Biochemist: How does an antibody grip a surface where charged side chains surround a few hydrophobic ones, when burying a charge means stripping away its water? Our target is a PadR family transcriptional regulator from Halomarina oriensis.

Target: MNQLTGFQRDLLWTVADIQPAIGQEIKRELEEEGYEVVTHGRFYPNMDELVSAGLVEKHVQVPDLRTNTYTLTDEGHRVLEERKRWEADRANPPAQVTAD

Starting Fv: VH: EVQLQESGPSLVKPSQTLSLTCSVTGDSITSKRWSWIRKFPGNKLEYMGYISSSGGTKYHPSLKSRISITRDTSKNQYYLQLNSVTTEDTATYYCASYALDVWGAGTTVTVSS VL: DIVLTQSPATLSVTPGDSVSLSCRASQSIDVLLHWYQQKSHESPRLLIKYASILESGIPSRFSGSGSGTDFTLSINSVETEDFGMYFCQQSEEEIHTFGGGTKLEIK

Modelled complex:
């Protein structure tokens, strides 16, 4: 996957924020943040893409998939830090009184 | 490997502001959500609130008018302020990760004249 | 608020006994229930996560069961190091809540 969708970026931030966490907790957090219902069919394929991209690590605890926990990888953290800087630069562009 | 350590005064007078610091090592405070919890005499635990990786906060409804959680990312520290304290705020205060899998050692604060 | 009710408040046992501690939620929290141990002058220590998953480094004599509203922490053959407070905690809501605790003490 060459770039993140808006949903995938929000998903990555949510994992970072509440990790270690199971999918049920991450879905609920997304819904608290303003998503309507986050279905299994939307959640797990997008989470699997983040895992495949090396941004999220899935920890298999037992055969029951609902108790797999998710954590952010170092690369996932780096991607979010880069996004944070990109957003900050747009929000606070250099002010230059003498600039024409 | 992640370690948290609370610091601040052990005694605060009623009506003053209680201010505590949590110093975090082994992780960045912008990498996850962090919590303040307190334990009252009598072994009752109360989750006070959190600061998210983005700096957003959420607080226990009973504390909402008095509590503030802030951070200094350059020092890798986050802070608790509790305004207008009474003797009812006497407790051991803990910082912890949001998942509550990692806790600080705790610091006991007595509110007394 | 989701209320967690722990029982009994105090449980007096002899080392070697097996015991069960109860936590009941005021509404269904599925498996979003966690167990902590706190000994005197220590911070809480996570024992069981998501009702039944043993935290790394916790002795296998500890186990958890339940879902929905009724949860149990079991200790098979209590050791002297196990005496202290036990708390349940829910993560169904963003603002967590704790049970009132069970004190496990030597008979």
């Amino acid at each position: 996957m060459n770039q993140l969708t808006g949903f995938q970026r929000d998903l990555l931030w949510t994992v970072a924020d509440i990790q270690p966490a199971i999918g049920q907790e991450i879905k609920r957090e997304l819904e608290e943040e303003g998503y309507e219902v986050v279905t299994h069919g939307r959640f797990y394929p997008n989470m699997d893409e983040l895992v495949s991209a090396g941004l999220v690590e899935k920890h298999v605890q037992v055969p029951d998939l609902r108790t797999n926990t998710y954590t952010l990888t170092d690369e996932g953290h780096r991607v979010l830090e880069e996004r944070k800087r990109w957003e900050a630069d747009r929000a606070n562009p250099p002010a230059q009184v003498t600039a024409d | 490997e992640v370690q948290l350590q609370e610091s601040g005064p052990s005694l605060v007078k009623p009506s003053q502001t209680l201010s505590l610091t949590c110093s975090v090592t082994g992780d960045s405070i912008t990498s996850k959500r962090w919590s303040w919890i307190r334990k009252f005499p009598g072994n009752k635990l109360e989750y006070m609130g959190y600061i998210s990786s983005s700096g957003g906060t959420k607080y226990h409804p009973s504390l909402k008018s008095r509590i503030s959680i802030t951070r200094d990312t350059s020092k890798n520290q986050y802070y608790l302020q509790l305004n207008s304290v009474t003797t009812e705020d006497t407790a051991t205060y803990y910082c912890a990760s949001y998942a509550l899998d990692v806790w600080g050692a705790g610091t006991t604060v007595t509110v007394s004249s | 608020d989701i209320v967690l009710t722990q029982s009994p408040a105090t449980l007096s046992v002899t080392p070697g006994d097996s015991v069960s501690l109860s936590c009941r939620a005021s509404q269904s929290i599925d498996v979003l229930l966690h167990w902590y141990q706190q000994k005197s002058h220590e911070s809480p220590r996570l024992l069981i996560k998501y009702a039944s998953i043993l935290e790394s480094g916790i002795p296998s004599r500890f186990s958890g069961s339940g879902s929905g509203t009724d949860f149990t922490l079991s200790i098979n053959s209590v050791e002297t190091e196990d005496f202290g407070m036990y708390f349940c905690q829910q993560s169904e809501e963003e603002i967590h809540t704790f049970g009132g605790g069970t004190k496990l003490e030597i008979k």

Structural biologist: The structures and binding effects are computed, not measured, and may be mistaken. Numbering runs sequentially along each chain. Binder residues carry VH or VL; unlabelled ones are the target's.

Biochemist: Would VH Y98R + VL Y50N+I53V+S91D make the binder better? VH Y98 rests on I18, VL I53 on Q61, and VL Y50 on I22, E25 and T69. VL Y50 and VL S91 hydrogen-bond to E25.

Structural biologist: Probably not; it looks far worse, so the starting design remains our template. No reliable binding geometry emerges. Losing aromatic rings and putting an acid beside E25 are plausible causes.

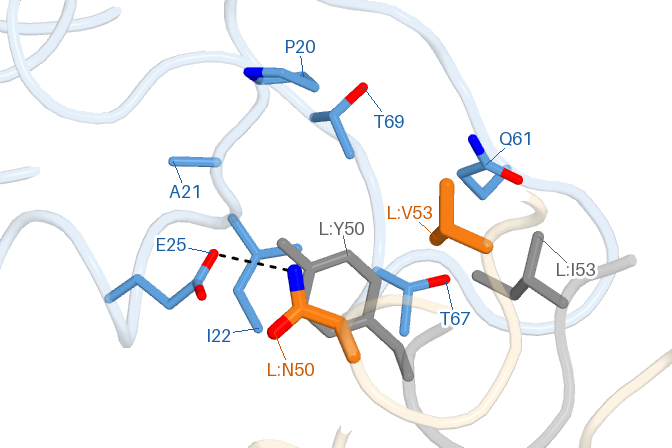
VL Y50N+I53V near I22, E25 and Q61, with old side chains gray, new ones orange and target residues blue. These views use one predicted model apiece and draw its polar contacts as dashes; the text goes by what most predictions agree on, which may be fewer bonds.

Biochemist: Say we engineer in VH Y50F+S52N+S53E + VL Y50K. VH Y50 has no persistent contact, VH S52 grazes D17, VH S53 hydrogen-bonds to it, and VL Y50 covers I22 and E25. Gain, loss or no real change?

Structural biologist: A large predicted loss. The binder cannot be placed with confidence, so repulsion between VH E53 and D17 is only a guess.

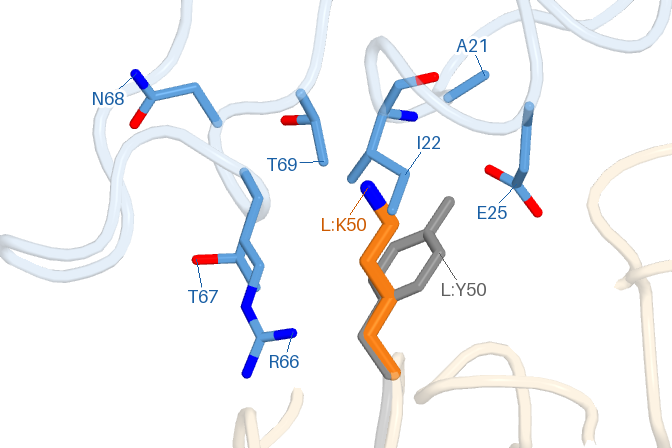
VL Y50K, superimposed on the template's pose, near I22 and E25.

Biochemist: Is VH K32R + VL E94R worth synthesizing for tighter binding? VH K32 brushes A16, D17 and Q19; VL E94 lies against E29 and E32.

Structural biologist: Yes, it is predicted to bind better and becomes the template. VH R32 settles against Q19, while VL R94 touches E32 and forms salt bridges with E29 and E33. Relieving repulsion between acids probably helps, though neither substitution is tested alone.

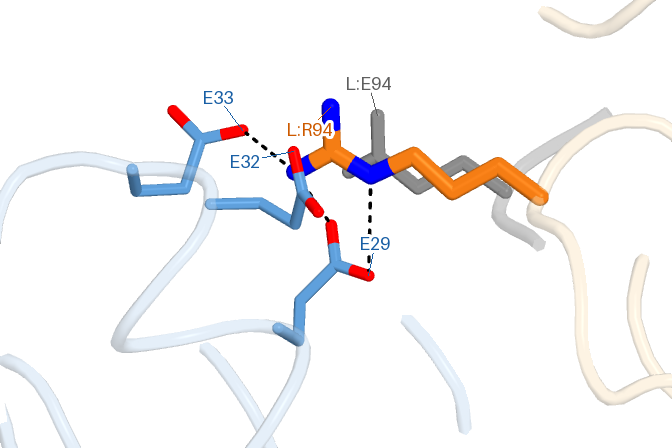
VL E94R beside E29, E32 and E33.

Biochemist: Would ordering VH R33K+Y98F give me a better binder? Both original residues contact I18, and VH R33 also pairs with D17 and E29.

Structural biologist: No, a worse one is predicted. VH F98 keeps I18, and VH K33 keeps its backbone hydrogen bonds but loses the D17 salt bridge. Arginine's broad guanidinium group may span these acids better than lysine's amine.

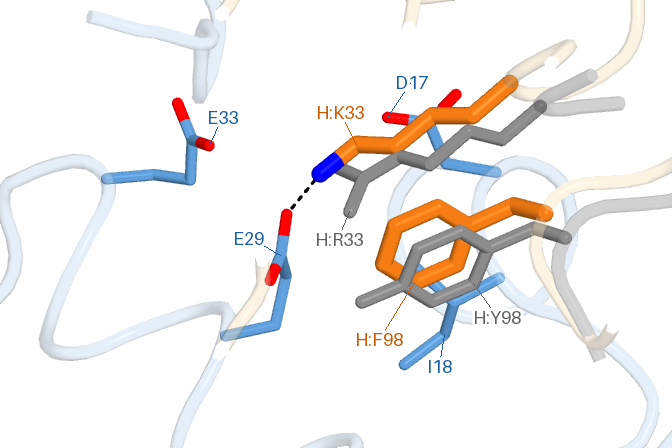
VH R33K+Y98F near D17, I18 and E29.

Biochemist: Would VH S31T + VL Y50L improve the template? VH S31 hydrogen-bonds to H77; VL Y50 holds I22, E25 and T69.

Structural biologist: Probably not; it looks worse. VH T31 leans on W13 and H77, while VL L50 retains only I22. Other contacts with P20, Q24 and T67 disappear. Leucine presumably cannot replace tyrosine's ring and hydroxyl.

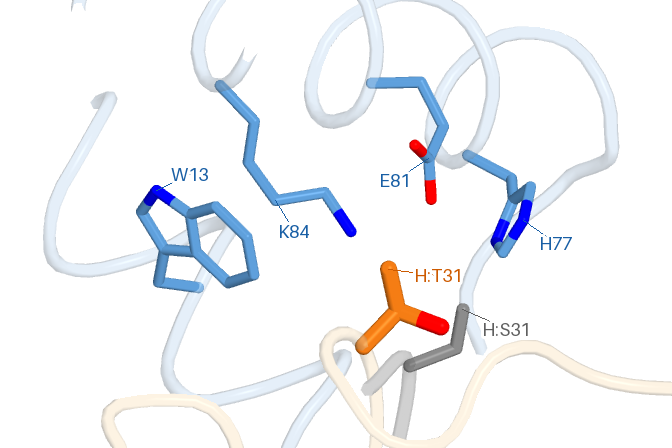
VH S31T near W13 and H77.

Biochemist: Say the next step is VH S52T + VL D30G. VH S52 grazes D17; VL D30 hydrogen-bonds to Q24 and pairs with R66. Gain, loss or neither?

Structural biologist: No real change is predicted, so the template stays. VH T52 still grazes D17, and VL G30 gives up both partners. Those polar interactions may barely repay the cost of displacing water.

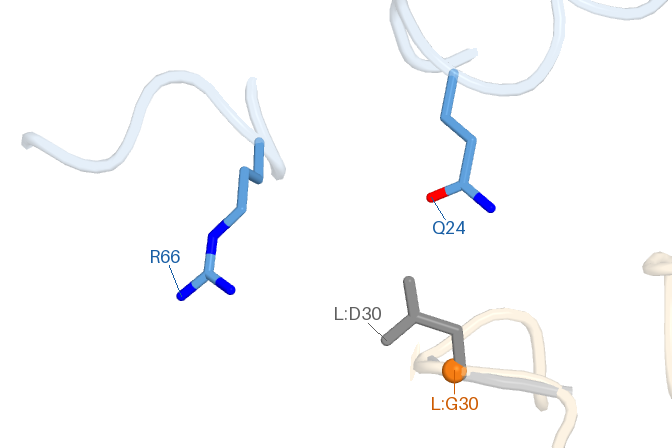
VL D30G near Q24 and R66.

Biochemist: Is VH R32K+A99S + VL I53V+R94S worth making? VH R32 touches Q19, VH A99 meets P20, VL I53 meets Q61 and T67, and VL R94 bridges E29 and E33.

Structural biologist: Probably not; predicted binding looks unchanged, and we keep the template. Packing thins, but VL S94 hydrogen-bonds to E32, which also pairs with VH K58. New contacts may compensate, or removing the acid at VL 94 may matter more than adding arginine.

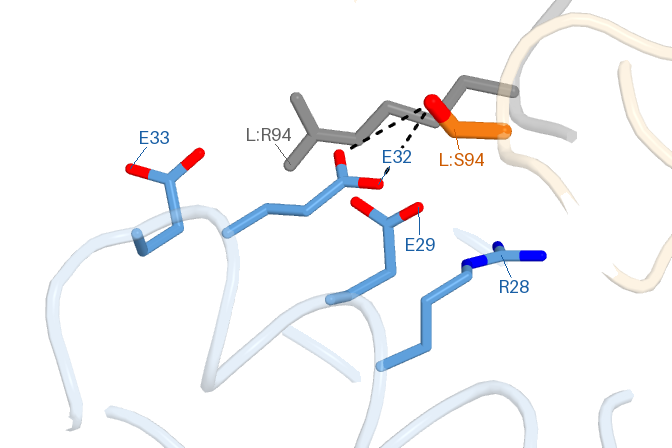
VL R94S near E29, E32 and E33.

Biochemist: Would ordering VH S52P + VL D30E get me something better? Again, the serine skims D17 and the aspartate engages Q24 and R66.

Structural biologist: No, expect a worse binder. VL E30 keeps Q24 but loses R66. Glycine loses that bridge without evident cost, so I suspect proline strains the VH loop, although its contacts reveal nothing.

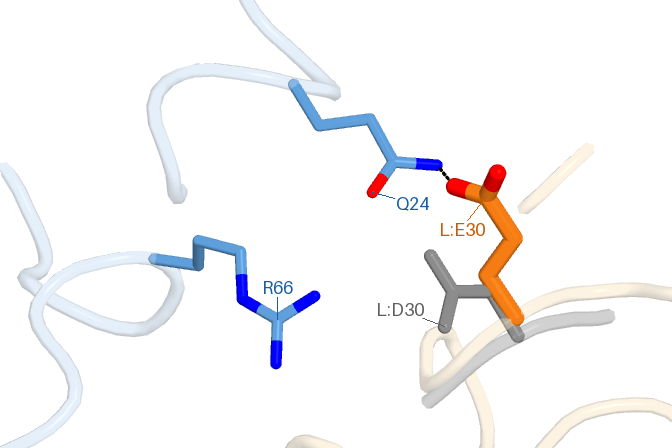
VL D30E beside Q24 and R66.

Biochemist: Would VH S31N+R32E+S53G+Y98W help? The current residues contact H77, Q19, D17 and I18, respectively.

Structural biologist: Probably not; it looks far worse. There is no dependable pose to interpret, though removing a hydroxyl that bonds to D17 and adding an acid nearby could both hurt.

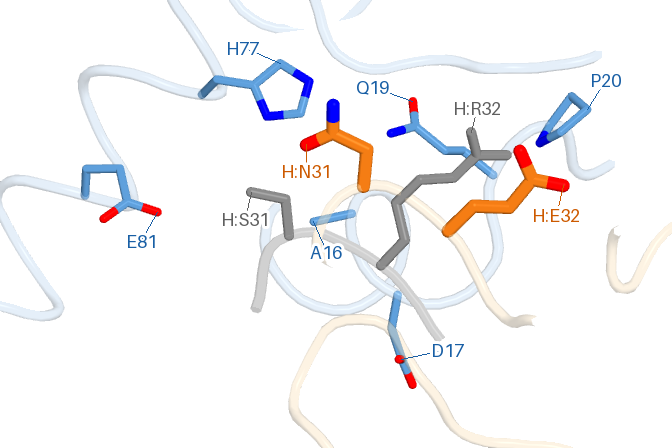
VH S31N+R32E near D17, Q19 and H77.

Biochemist: Suppose we introduce VH S31V+R33D + VL I53T+R94K. VH S31 bonds to H77, VL I53 touches Q61 and T67, and the arginines between them reach D17, E29 and E33. Gain, loss or no change?

Structural biologist: A large loss, as modelled. VL K94 still finds acidic partners, but VH D33 faces D17 and E29 with their own charge. That reversal is the likeliest cause.

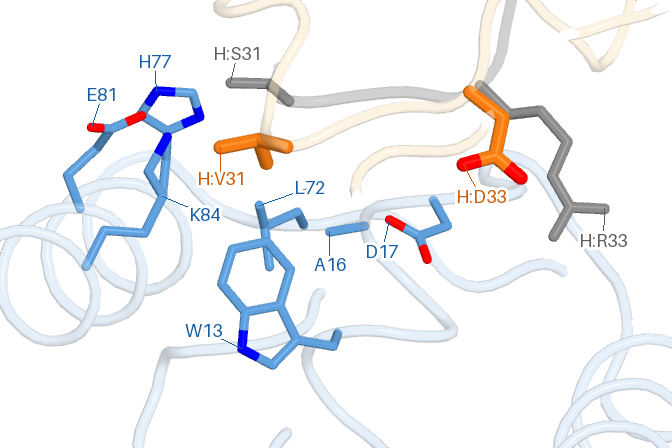
VH S31V+R33D near D17 and H77.

Biochemist: Is VL L32M+Y50N+S91D+E92D worth synthesizing? The leucine and tyrosine cover I22 and E25, the serine bonds to E25, and the glutamate pairs with R28.

Structural biologist: No, it is predicted to bind worse. VL N50 still bonds to E25 and VL D92 keeps R28, but VL M32 leaves I22 and VL D91 puts negative charge beside E25. Repulsion and thinner packing probably both contribute.

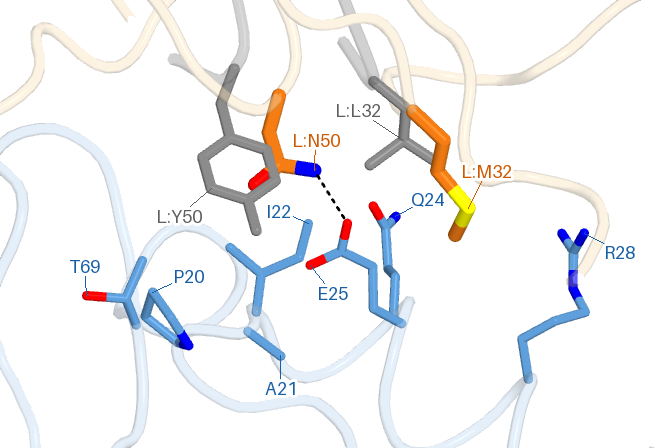
VL L32M+Y50N around I22, Q24 and E25.

Biochemist: Would ordering VH Y98L + VL L32S give me a better binder? The tyrosine sits on I18, the leucine on I22 and E25.

Structural biologist: No, it is computed to be worse. VH L98 makes no lasting contact, and VL S32 merely brushes Q24 and R28. Uncovering the target's isoleucines likely costs hydrophobic burial.

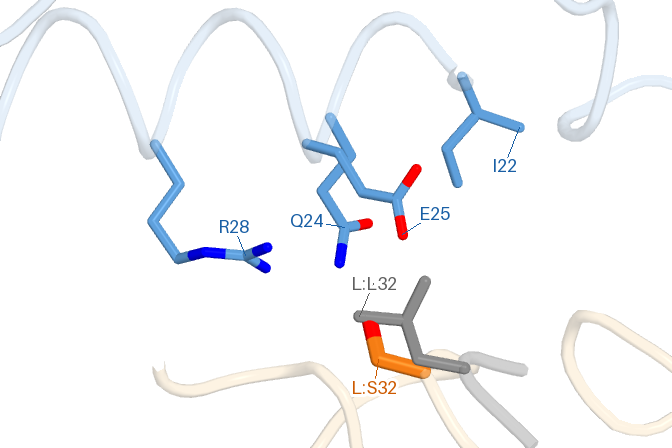
VL L32S near I22, Q24, E25 and R28.

Biochemist: Would VH S31L+A99W + VL Y50V+R94T improve matters? In order, the present residues meet H77, P20, the I22 patch and the acids around E32.

Structural biologist: Probably not; it looks far worse. VH W99 hydrogen-bonds to the backbone of I18 and P20, but VH Y98 loses I18 and VL V50 scarcely reaches I22. Tryptophan may crowd its neighbours while valine leaves a gap.

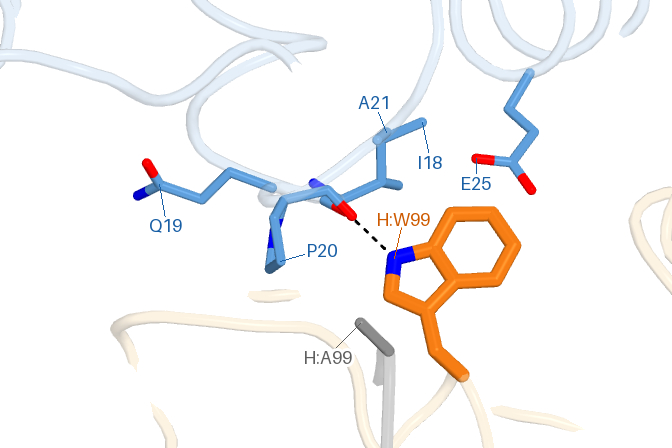
VH A99W among I18, P20 and E25.

Biochemist: Say we build VH G56S + VL V31I+E92R+E93Q. VL V31 skims R66 and T67, VL E92 pairs with R28, and the others lack stable contacts. Gain, loss or no real change?

Structural biologist: A predicted gain, and this becomes the template. VL R92 gives up the salt bridge, while the VL S91 backbone bonds to R28 and VL R94 presses against E29. The substituted residues make glancing contacts at most, which hardly explains the result. Shedding negative charge near an acidic surface may help.

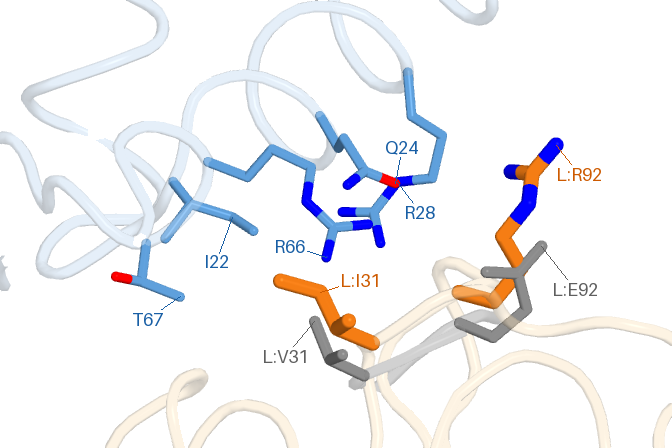
VL V31I+E92R near Q24, R28 and R66.

Biochemist: Is VH S53R + VL I31L+S91N+R94A worth making? VH S53 bonds to D17, VL I31 skims the Q24 region, VL S91 bonds to E25 and R28, and VL R94 bridges E29 and E33.

Structural biologist: No, predicted binding is far worse. VH R53 gains a salt bridge to D17, but the binder shifts, VH R33 loses its backbone bonds to D17, and VL A94 cannot pair with acids. The bulky new arginine may dislodge a better arrangement.

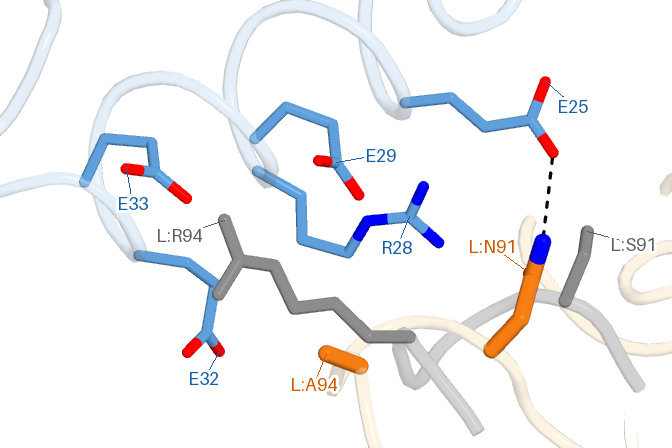
VL S91N+R94A near E25, R28, E29 and E32.

Biochemist: Which design comes out best?

Structural biologist: The one carrying VH K32R+G56S + VL V31I+E92R+E93Q+E94R. It is predicted to bind better than the start, with a confidently modelled interface.

Final Fv: VH: EVQLQESGPSLVKPSQTLSLTCSVTGDSITSRRWSWIRKFPGNKLEYMGYISSSGSTKYHPSLKSRISITRDTSKNQYYLQLNSVTTEDTATYYCASYALDVWGAGTTVTVSS VL: DIVLTQSPATLSVTPGDSVSLSCRASQSIDILLHWYQQKSHESPRLLIKYASILESGIPSRFSGSGSGTDFTLSINSVETEDFGMYFCQQSRQRIHTFGGGTKLEIK

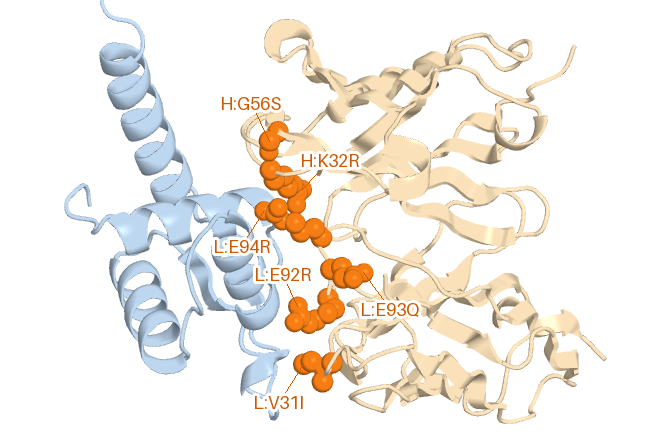
The final complex, target pale blue and binder pale orange, with side chains that differ from the start as orange spheres.

Biochemist: So what does this target want?

Structural biologist: Substitutions come in groups here, so individual preferences are inferred. The predictions favor arginine at VH 33, spanning D17 and E29, and small hydroxyl side chains at VH 53 and VL 91 for D17 and E25. They favor an aromatic ring at VH 98 over I18, a small residue at VH 99 beside P20, and VL Y50 with VL L32 over I22 and E25.

They also favor neutral or basic residues at VL 92 to 94, while the VL D30 salt bridge looks dispensable. They disfavor acids facing D17, E25 or E29, trimming the hydrophobic cover, and bulky residues that win new contacts by displacing established ones.